A tryptophan on one of the target's strands was the landmark of this site, with a spread of hydrophobic side chains on the strands near it and loops at the edges. The target was a bacterial cupin type-2 domain-containing protein, possibly one domain of it, and the binder was a 67-residue minibinder. All structures and binding effects described here were computed, and none was measured.

Target sequence: MRVVMGGDRNSTYGGLFTGQVELEMLNETPADSEPDTARVHFSDGAVTNWHHHPGGQLLFVVSGRGRVGTRDDASISLEPGTLVVAPPDEAHWHGAASGVDCTMLAVTWGTTCWHDEVPDLGG

Starting binder: SNDSGLSPEEREEKRLLRRFARALRKYIQMLEDEMKVELDEKLLEGHMIRKKSAQKILQQAEEAIAG

The predicted pose of the binder on its target:
Amino acid sequence: MRVVMGGDRNSTYGGLFTGQVELEMLNETPADSEPDTARVHFSDGAVTNWHHHPGGQLLFVVSGRGRVGTRDDASISLEPGTLVVAPPDEAHWHGAASGVDCTMLAVTWGTTCWHDEVPDLGG
Amino acid sequence: SNDSGLSPEEREEKRLLRRFARALRKYIQMLEDEMKVELDEKLLEGHMIRKKSAQKILQQAEEAIAG
């Protein structure tokens, strides 16, 4: 059974990414303090805007090649099997590496707070 | 492990689930270690919430691997 969480799913696709991002909610309706769990596919180098999660987020790379950045680290390359731990309230962005796809499993606590800022991917 | 008779896709799915379960176990251990030294009551509560959630997800992953 699949349960779709309206807020997080729709806020991920604000039109501020370079490619297509598809989100599939995998968890049932959360009980108190339960996270959303989603499979997220980033096509052809697609990335999120900067954002943060009040309760934090886990990102597990299922396939392809990913990237993630914080205010302190410009861009970190991610391989399948990598777990990223995003602390509560830490601004970050993530997605697929340039020119490739990436699928991630996302475990997210709290409603995502999207920033208007597109990440600087350099050259 | 019950891999006999699985398709290549099913075998790969179980392999990924095992890696994910292992990553969750490490994350839970990280939280437990941080909770031992955390003095801020609100941060400690947050760790407990995330640990409980991660344990439930881990249990679900382990059940999927077994079944």

The binder met the target with two helices. Helix 1 laid Phe20, Ala23 and Tyr27 on the strands. Helix 2 brought Ile49, Arg50, Ser53 and Ile57 to the region around that tryptophan, target Trp109, while binder Lys56 formed a salt bridge with target Glu34. Each round made one mutation in the template, meaning the best binder so far, and was judged against it.

## Round 1: Ile57→His

Ile57, on helix 2, rested against target Val107. Replacing it with histidine was predicted to be highly damaging. The variant had no reliable bound position, so its contacts could not be read, but a polar ring was probably a poor partner for valine's hydrocarbon side chain.

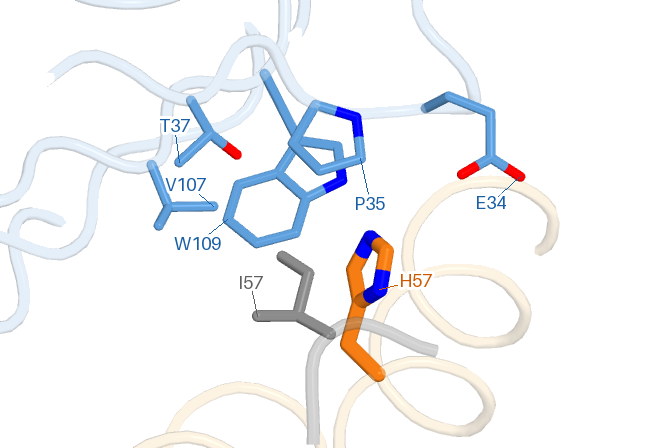
Ile57→His near target Pro35, Val107 and Trp109, with the old side chain in gray, the new one in orange and target residues in blue. Here and below, any dashes link polar atoms that lie close in one sampled model; the text follows the consensus of the predictions, so the two can differ.

## Round 2: Ser53→Tyr

Ser53, on helix 2, lay against target Pro35 and Trp109 and hydrogen-bonded to Trp109 and the backbone of target Ser33. With tyrosine there, predicted binding was reduced. The model could not place this binder with confidence, perhaps because the large ring did not fit where the helix approached the target.

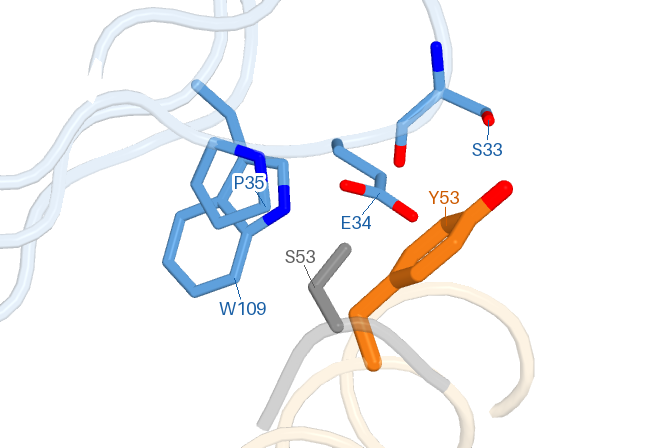
Ser53→Tyr beside target Ser33, Pro35 and Trp109.

## Round 3: Arg50→Gly

Arg50 reached from helix 2 across target Pro88 and Trp109 and hydrogen-bonded to the backbone of target Gly55. The mutation to glycine brought a large predicted loss, and no dependable complex emerged. Removing the side chain presumably cost both the packing and the hydrogen bond.

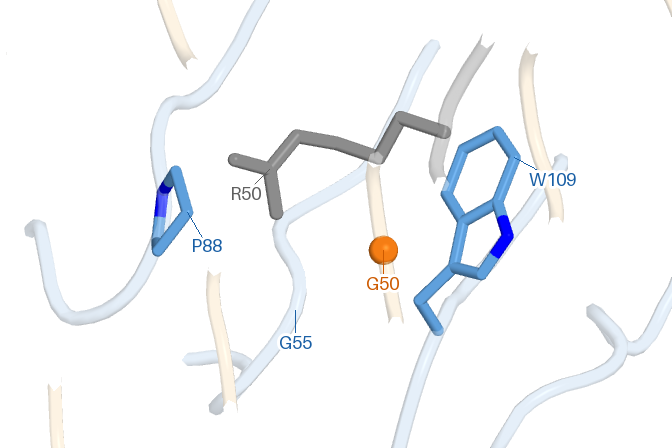
Arg50→Gly with target Gly55, Pro88 and Trp109.

## Round 4: Arg50→Asp

The same arginine, with its contacts to target Gly55, Pro88 and Trp109, became aspartate. This variant was far less likely to bind, by the model, and its placement was uncertain. Short and negatively charged, aspartate probably could neither lie along the tryptophan nor donate a hydrogen bond to the backbone.

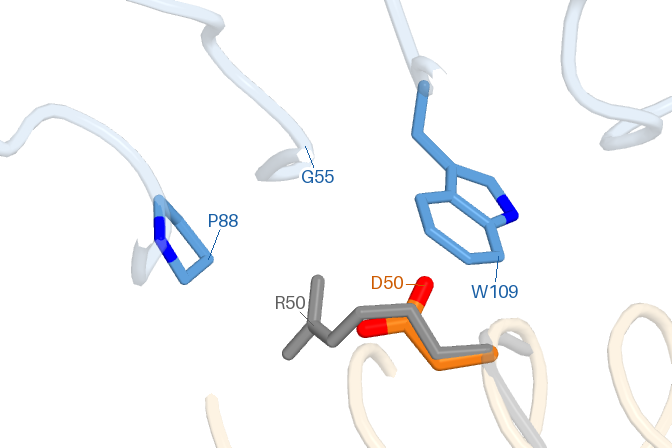
Arg50→Asp, overlaid on the template's pose, with target Gly55, Pro88 and Trp109.

## Round 5: Ile49→Leu

Ile49, on helix 2, touched Ser33 in a target loop. Exchanging it for its isomer leucine was predicted to destabilize the complex. There were no trustworthy new contacts to explain this, although the position of the side chain's branch may have mattered for the fit.

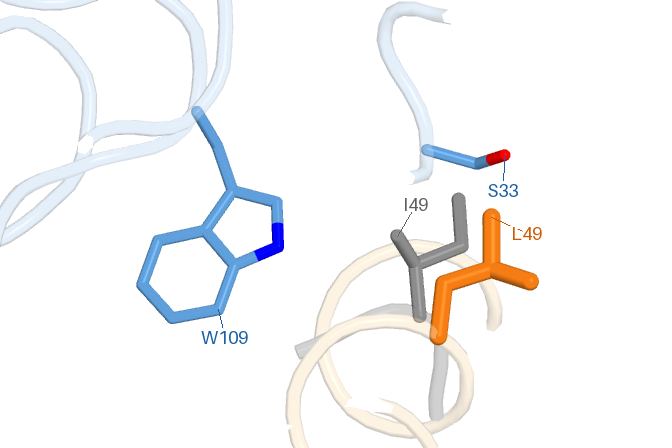
Ile49→Leu near target Ser33 and Trp109.

## Round 6: Val37→Thr

Val37, on helix 1, made no lasting contact with the target. Threonine was predicted to be tolerated, with binding about unchanged. It too stayed clear of the target, which probably explained why a hydroxyl in place of a methyl mattered so little. The template kept valine.

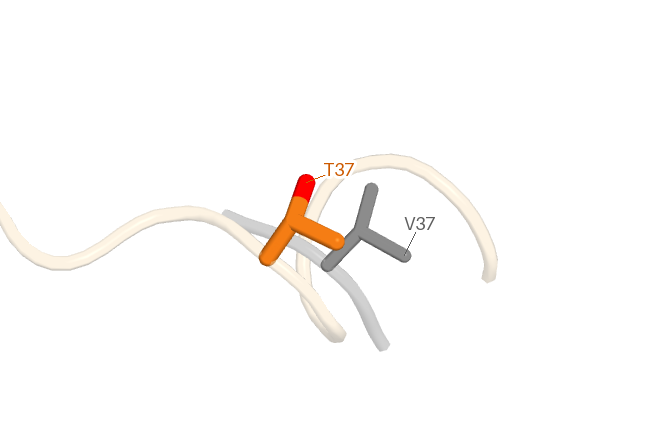
Val37→Thr, with no target residue near enough to be drawn.

## Round 7: Tyr27→Lys

Tyr27, on helix 1, covered target Leu58 and Val85. Predicted binding fell sharply when it became lysine, and the model settled on no clear arrangement. The likely cost was trading a broad ring for a flexible chain that brought a charge to a hydrophobic patch.

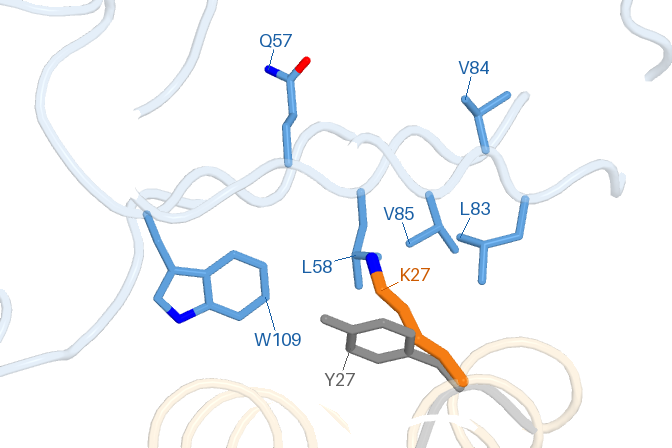
Tyr27→Lys, superimposed on the template's pose, near target Leu58, Leu83 and Val85.

## Round 8: Leu24→Glu

Leu24, on helix 1, only grazed target Leu58. Glutamate in its place was predicted to be severely damaging. No reliable pose was found, but a charge so near the hydrophobic strands may have been cut off from water, or may have disturbed the binder's own packing.

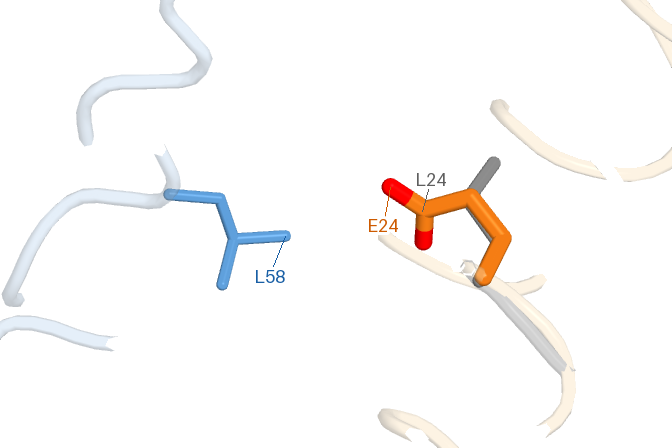
Leu24→Glu, laid onto the template's pose, beside target Leu58.

## Round 9: Leu24→Trp

Tryptophan was next substituted for Leu24, the light contact with target Leu58. The result was a large predicted loss, with the binder's position left in doubt. Taken with glutamate, this suggested that the position needed moderate size as well as hydrophobicity. A residue could evidently matter while hardly touching the target.

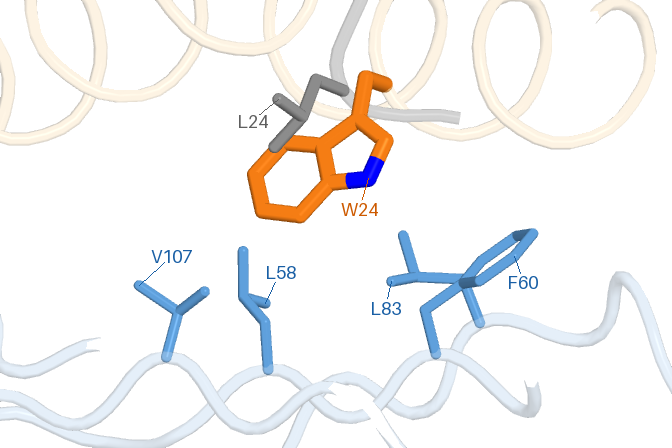
Leu24→Trp among target Leu58, Phe60, Leu83 and Val107.

## Round 10: Arg19→Trp

Arg19, on helix 1, brushed target Phe60, Pro80 and Gly81. Changing it to tryptophan made the design less likely to bind, by the model. The new ring did pack against Phe60 and Gly81, so the contacts alone did not explain the loss; its bulk may have hindered the seating of the helix. The starting design remained the template.

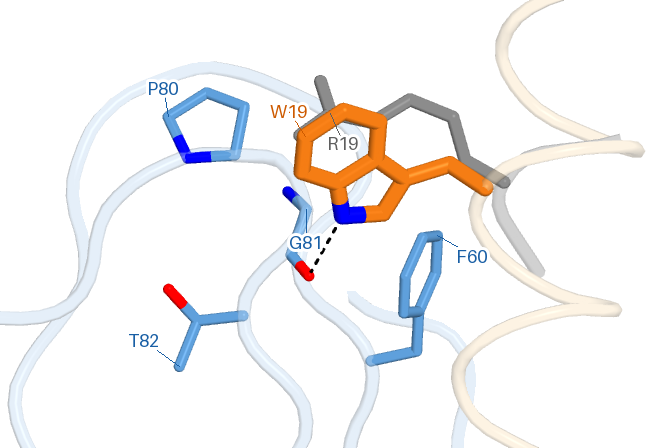
Arg19→Trp with target Phe60, Pro80 and Gly81.

## Round 11: Ser53→Gly

This mutation removed the side chain of Ser53, a residue that hydrogen-bonded to target Ser33 and Trp109 and packed against Pro35 and Trp109. Predicted binding was improved, and the variant became the template. Glycine lacked those hydrogen bonds and only skimmed Pro35 and Trp109. Given the loss with tyrosine, space seemed to be scarce here, and serine's hydrogen bonds may not have repaid the cost of fitting in its hydroxyl.

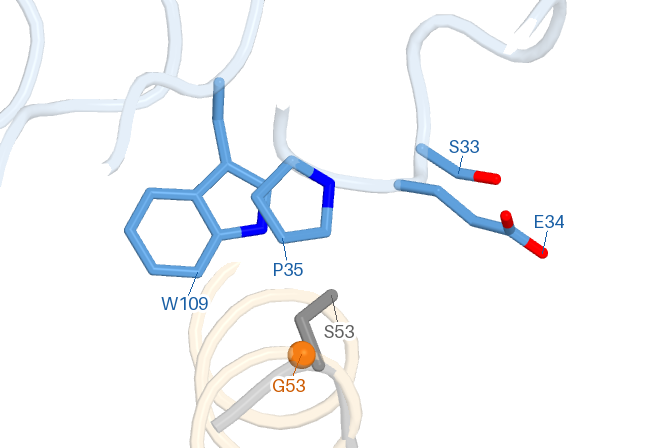
Ser53→Gly beside target Ser33, Pro35 and Trp109.

## Round 12: Tyr27→Met

In the new template, methionine replaced Tyr27 over target Leu58 and Val85. It was predicted to destabilize the complex greatly, and no convincing pose remained. Since methionine is uncharged and hydrophobic, the result suggested that this patch also called for the breadth and rigidity of a ring.

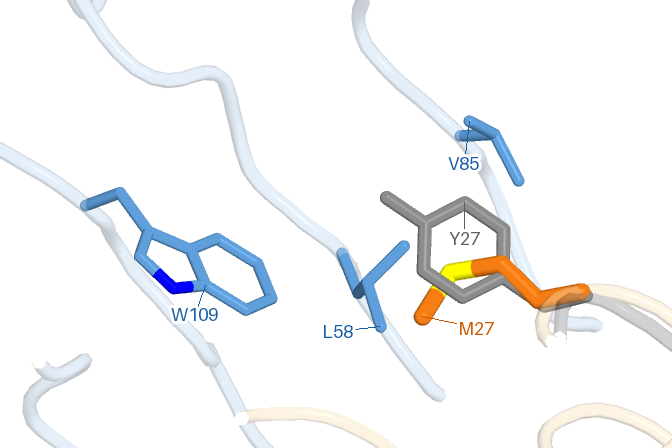
Tyr27→Met, overlaid on the template's pose, with target Leu58, Val85 and Trp109.

## Round 13: Tyr27→Arg

Arginine then took the place of Tyr27 against the same target pair, Leu58 and Val85. Predicted binding was much reduced, and the binder could not be placed reliably. Arginine's flat but charged tip apparently stood in for the aromatic ring no more adequately than the other flexible side chains had.

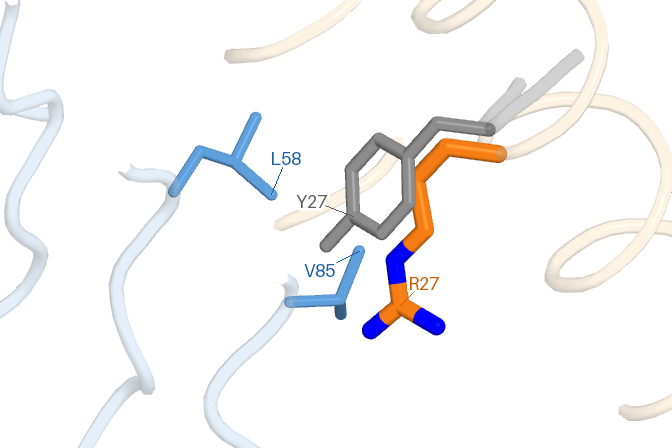
Tyr27→Arg beside target Leu58 and Val85.

## Round 14: Arg50→Met

Arg50, which lay on target Pro88 and Trp109 and bonded to the Gly55 backbone, was changed to methionine. A large predicted loss followed, without a well-defined complex. Methionine offered length and a nonpolar surface, so all three substitutions pointed to a need for arginine's charged, hydrogen-bonding end group.

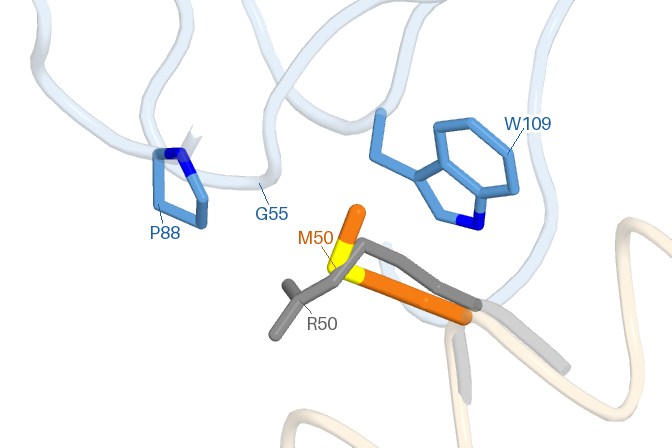
Arg50→Met with target Gly55, Pro88 and Trp109.

## Round 15: Arg19→Ser

In this template Arg19 leaned on target Gly81. Serine there was predicted to be advantageous and was carried forward alongside Gly53. It made only faint contact with target Phe60 and Gly81. Together with the tryptophan result, this implied that a small side chain let helix 1 sit more comfortably.

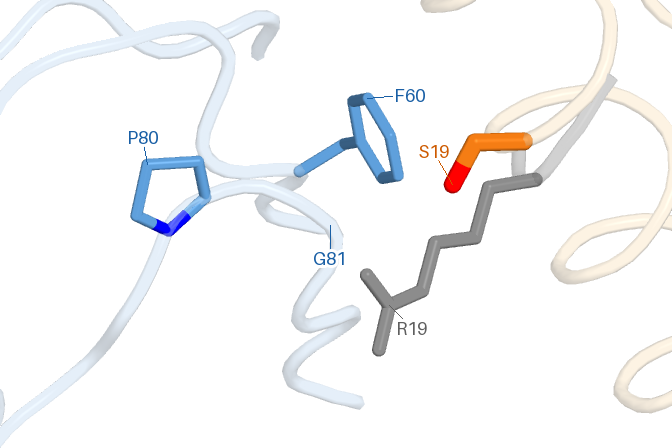
Arg19→Ser near target Phe60, Pro80 and Gly81.

## Round 16: Ala23→Val

Ala23, on helix 1, nestled against target Phe60 and Leu83. Enlarging it to valine was predicted to be damaging. Valine met the same residues and gained no new partner. Alanine may already have filled the space, and valine's branched side chain is also less suited to a helix.

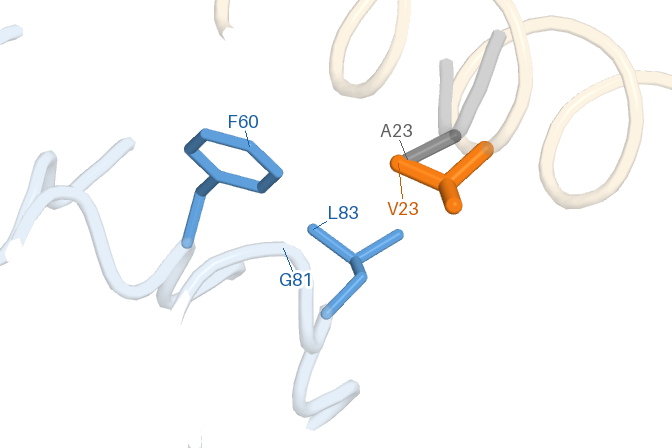
Ala23→Val with target Phe60, Gly81 and Leu83.

## Round 17: Leu16→Val

Leu16, on helix 1, sat against target Val62. Shortening it to valine gave a predicted gain, and Val16 joined the template. Its partner was still Val62, so the contacts left the gain unexplained, though the more compact side chain may have fitted better.

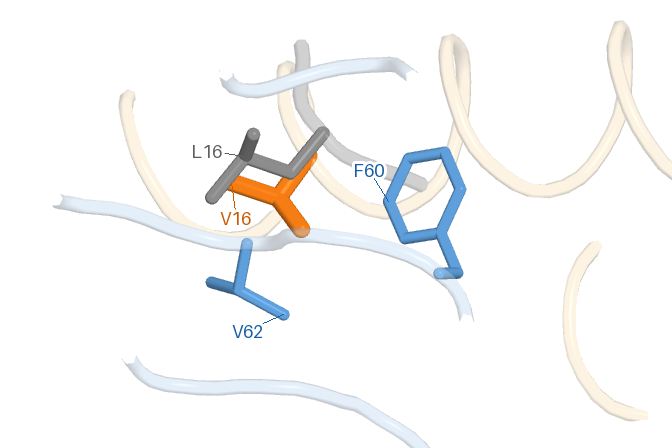
Leu16→Val beside target Phe60 and Val62.

## Round 18: Ala54→Tyr

Ala54, on helix 2, just reached target Trp109. With tyrosine there, the design was much less likely to bind, by the model. The ring packed against target Leu58 and Trp109, while binder Phe20 gained contact with target Leu83 and binder Ile57 with Trp109. However, binder Ala23, Tyr27 and Ile49 lost their respective contacts with target Phe60, Leu58 and Ser33. The ring probably acted as a wedge that shifted both helices.

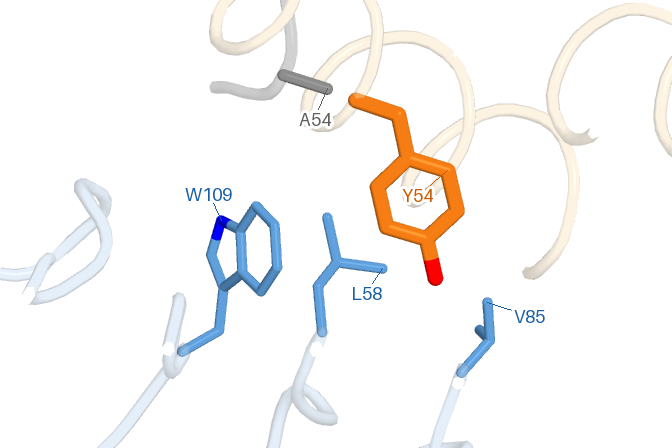
Ala54→Tyr among target Leu58, Val85 and Trp109.

## The best design and what the target wanted

The best design overall came from round 17 and carried Leu16→Val, Arg19→Ser and Ser53→Gly. Its predicted binding was greatly improved over the start, and its interface was modelled with confidence.

Final binder: SNDSGLSPEEREEKRVLRSFARALRKYIQMLEDEMKVELDEKLLEGHMIRKKGAQKILQQAEEAIAG

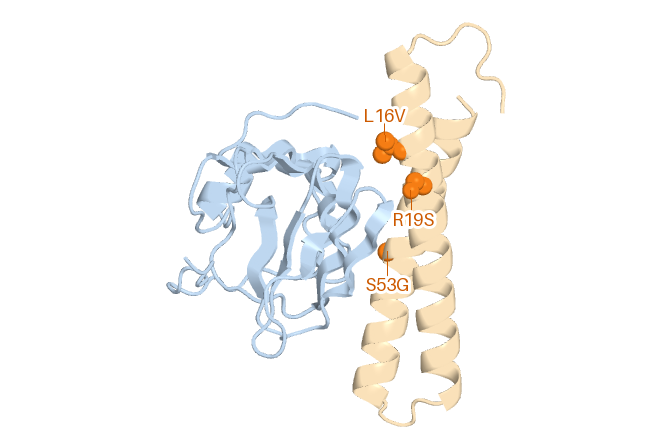
The whole final complex, with the target in pale blue, the binder in pale orange and the side chains that differ from the start as orange spheres.

On helix 1, the predictions favored a hydrophobic face matched in size to the target's strands. Binder Val16 met target Val62, the small Ala23 met Phe60 and Leu83, and the aromatic Tyr27 covered Leu58, Leu83 and Val85. Binder Phe20 lay on target Phe60 and Leu105, although it was never varied. At binder position 24, leucine was preferred to a charged or much larger residue.

On helix 2, they favored arginine at position 50, lying on target Pro88 and Trp109 and hydrogen-bonding to the Gly55 backbone. Isoleucine was preferred at positions 49 and 57, against target Ser33 and Val107 respectively, though each was compared with only one alternative.

Around these contacts, the predictions favored small binder residues: serine at 19, glycine at 53 and alanine at 54. They argued against large rings at those positions, even where a ring added contacts, against charged or polar replacements for the residues facing target Leu58, Val85 and Val107, and against giving up the binder's Tyr27 or Arg50.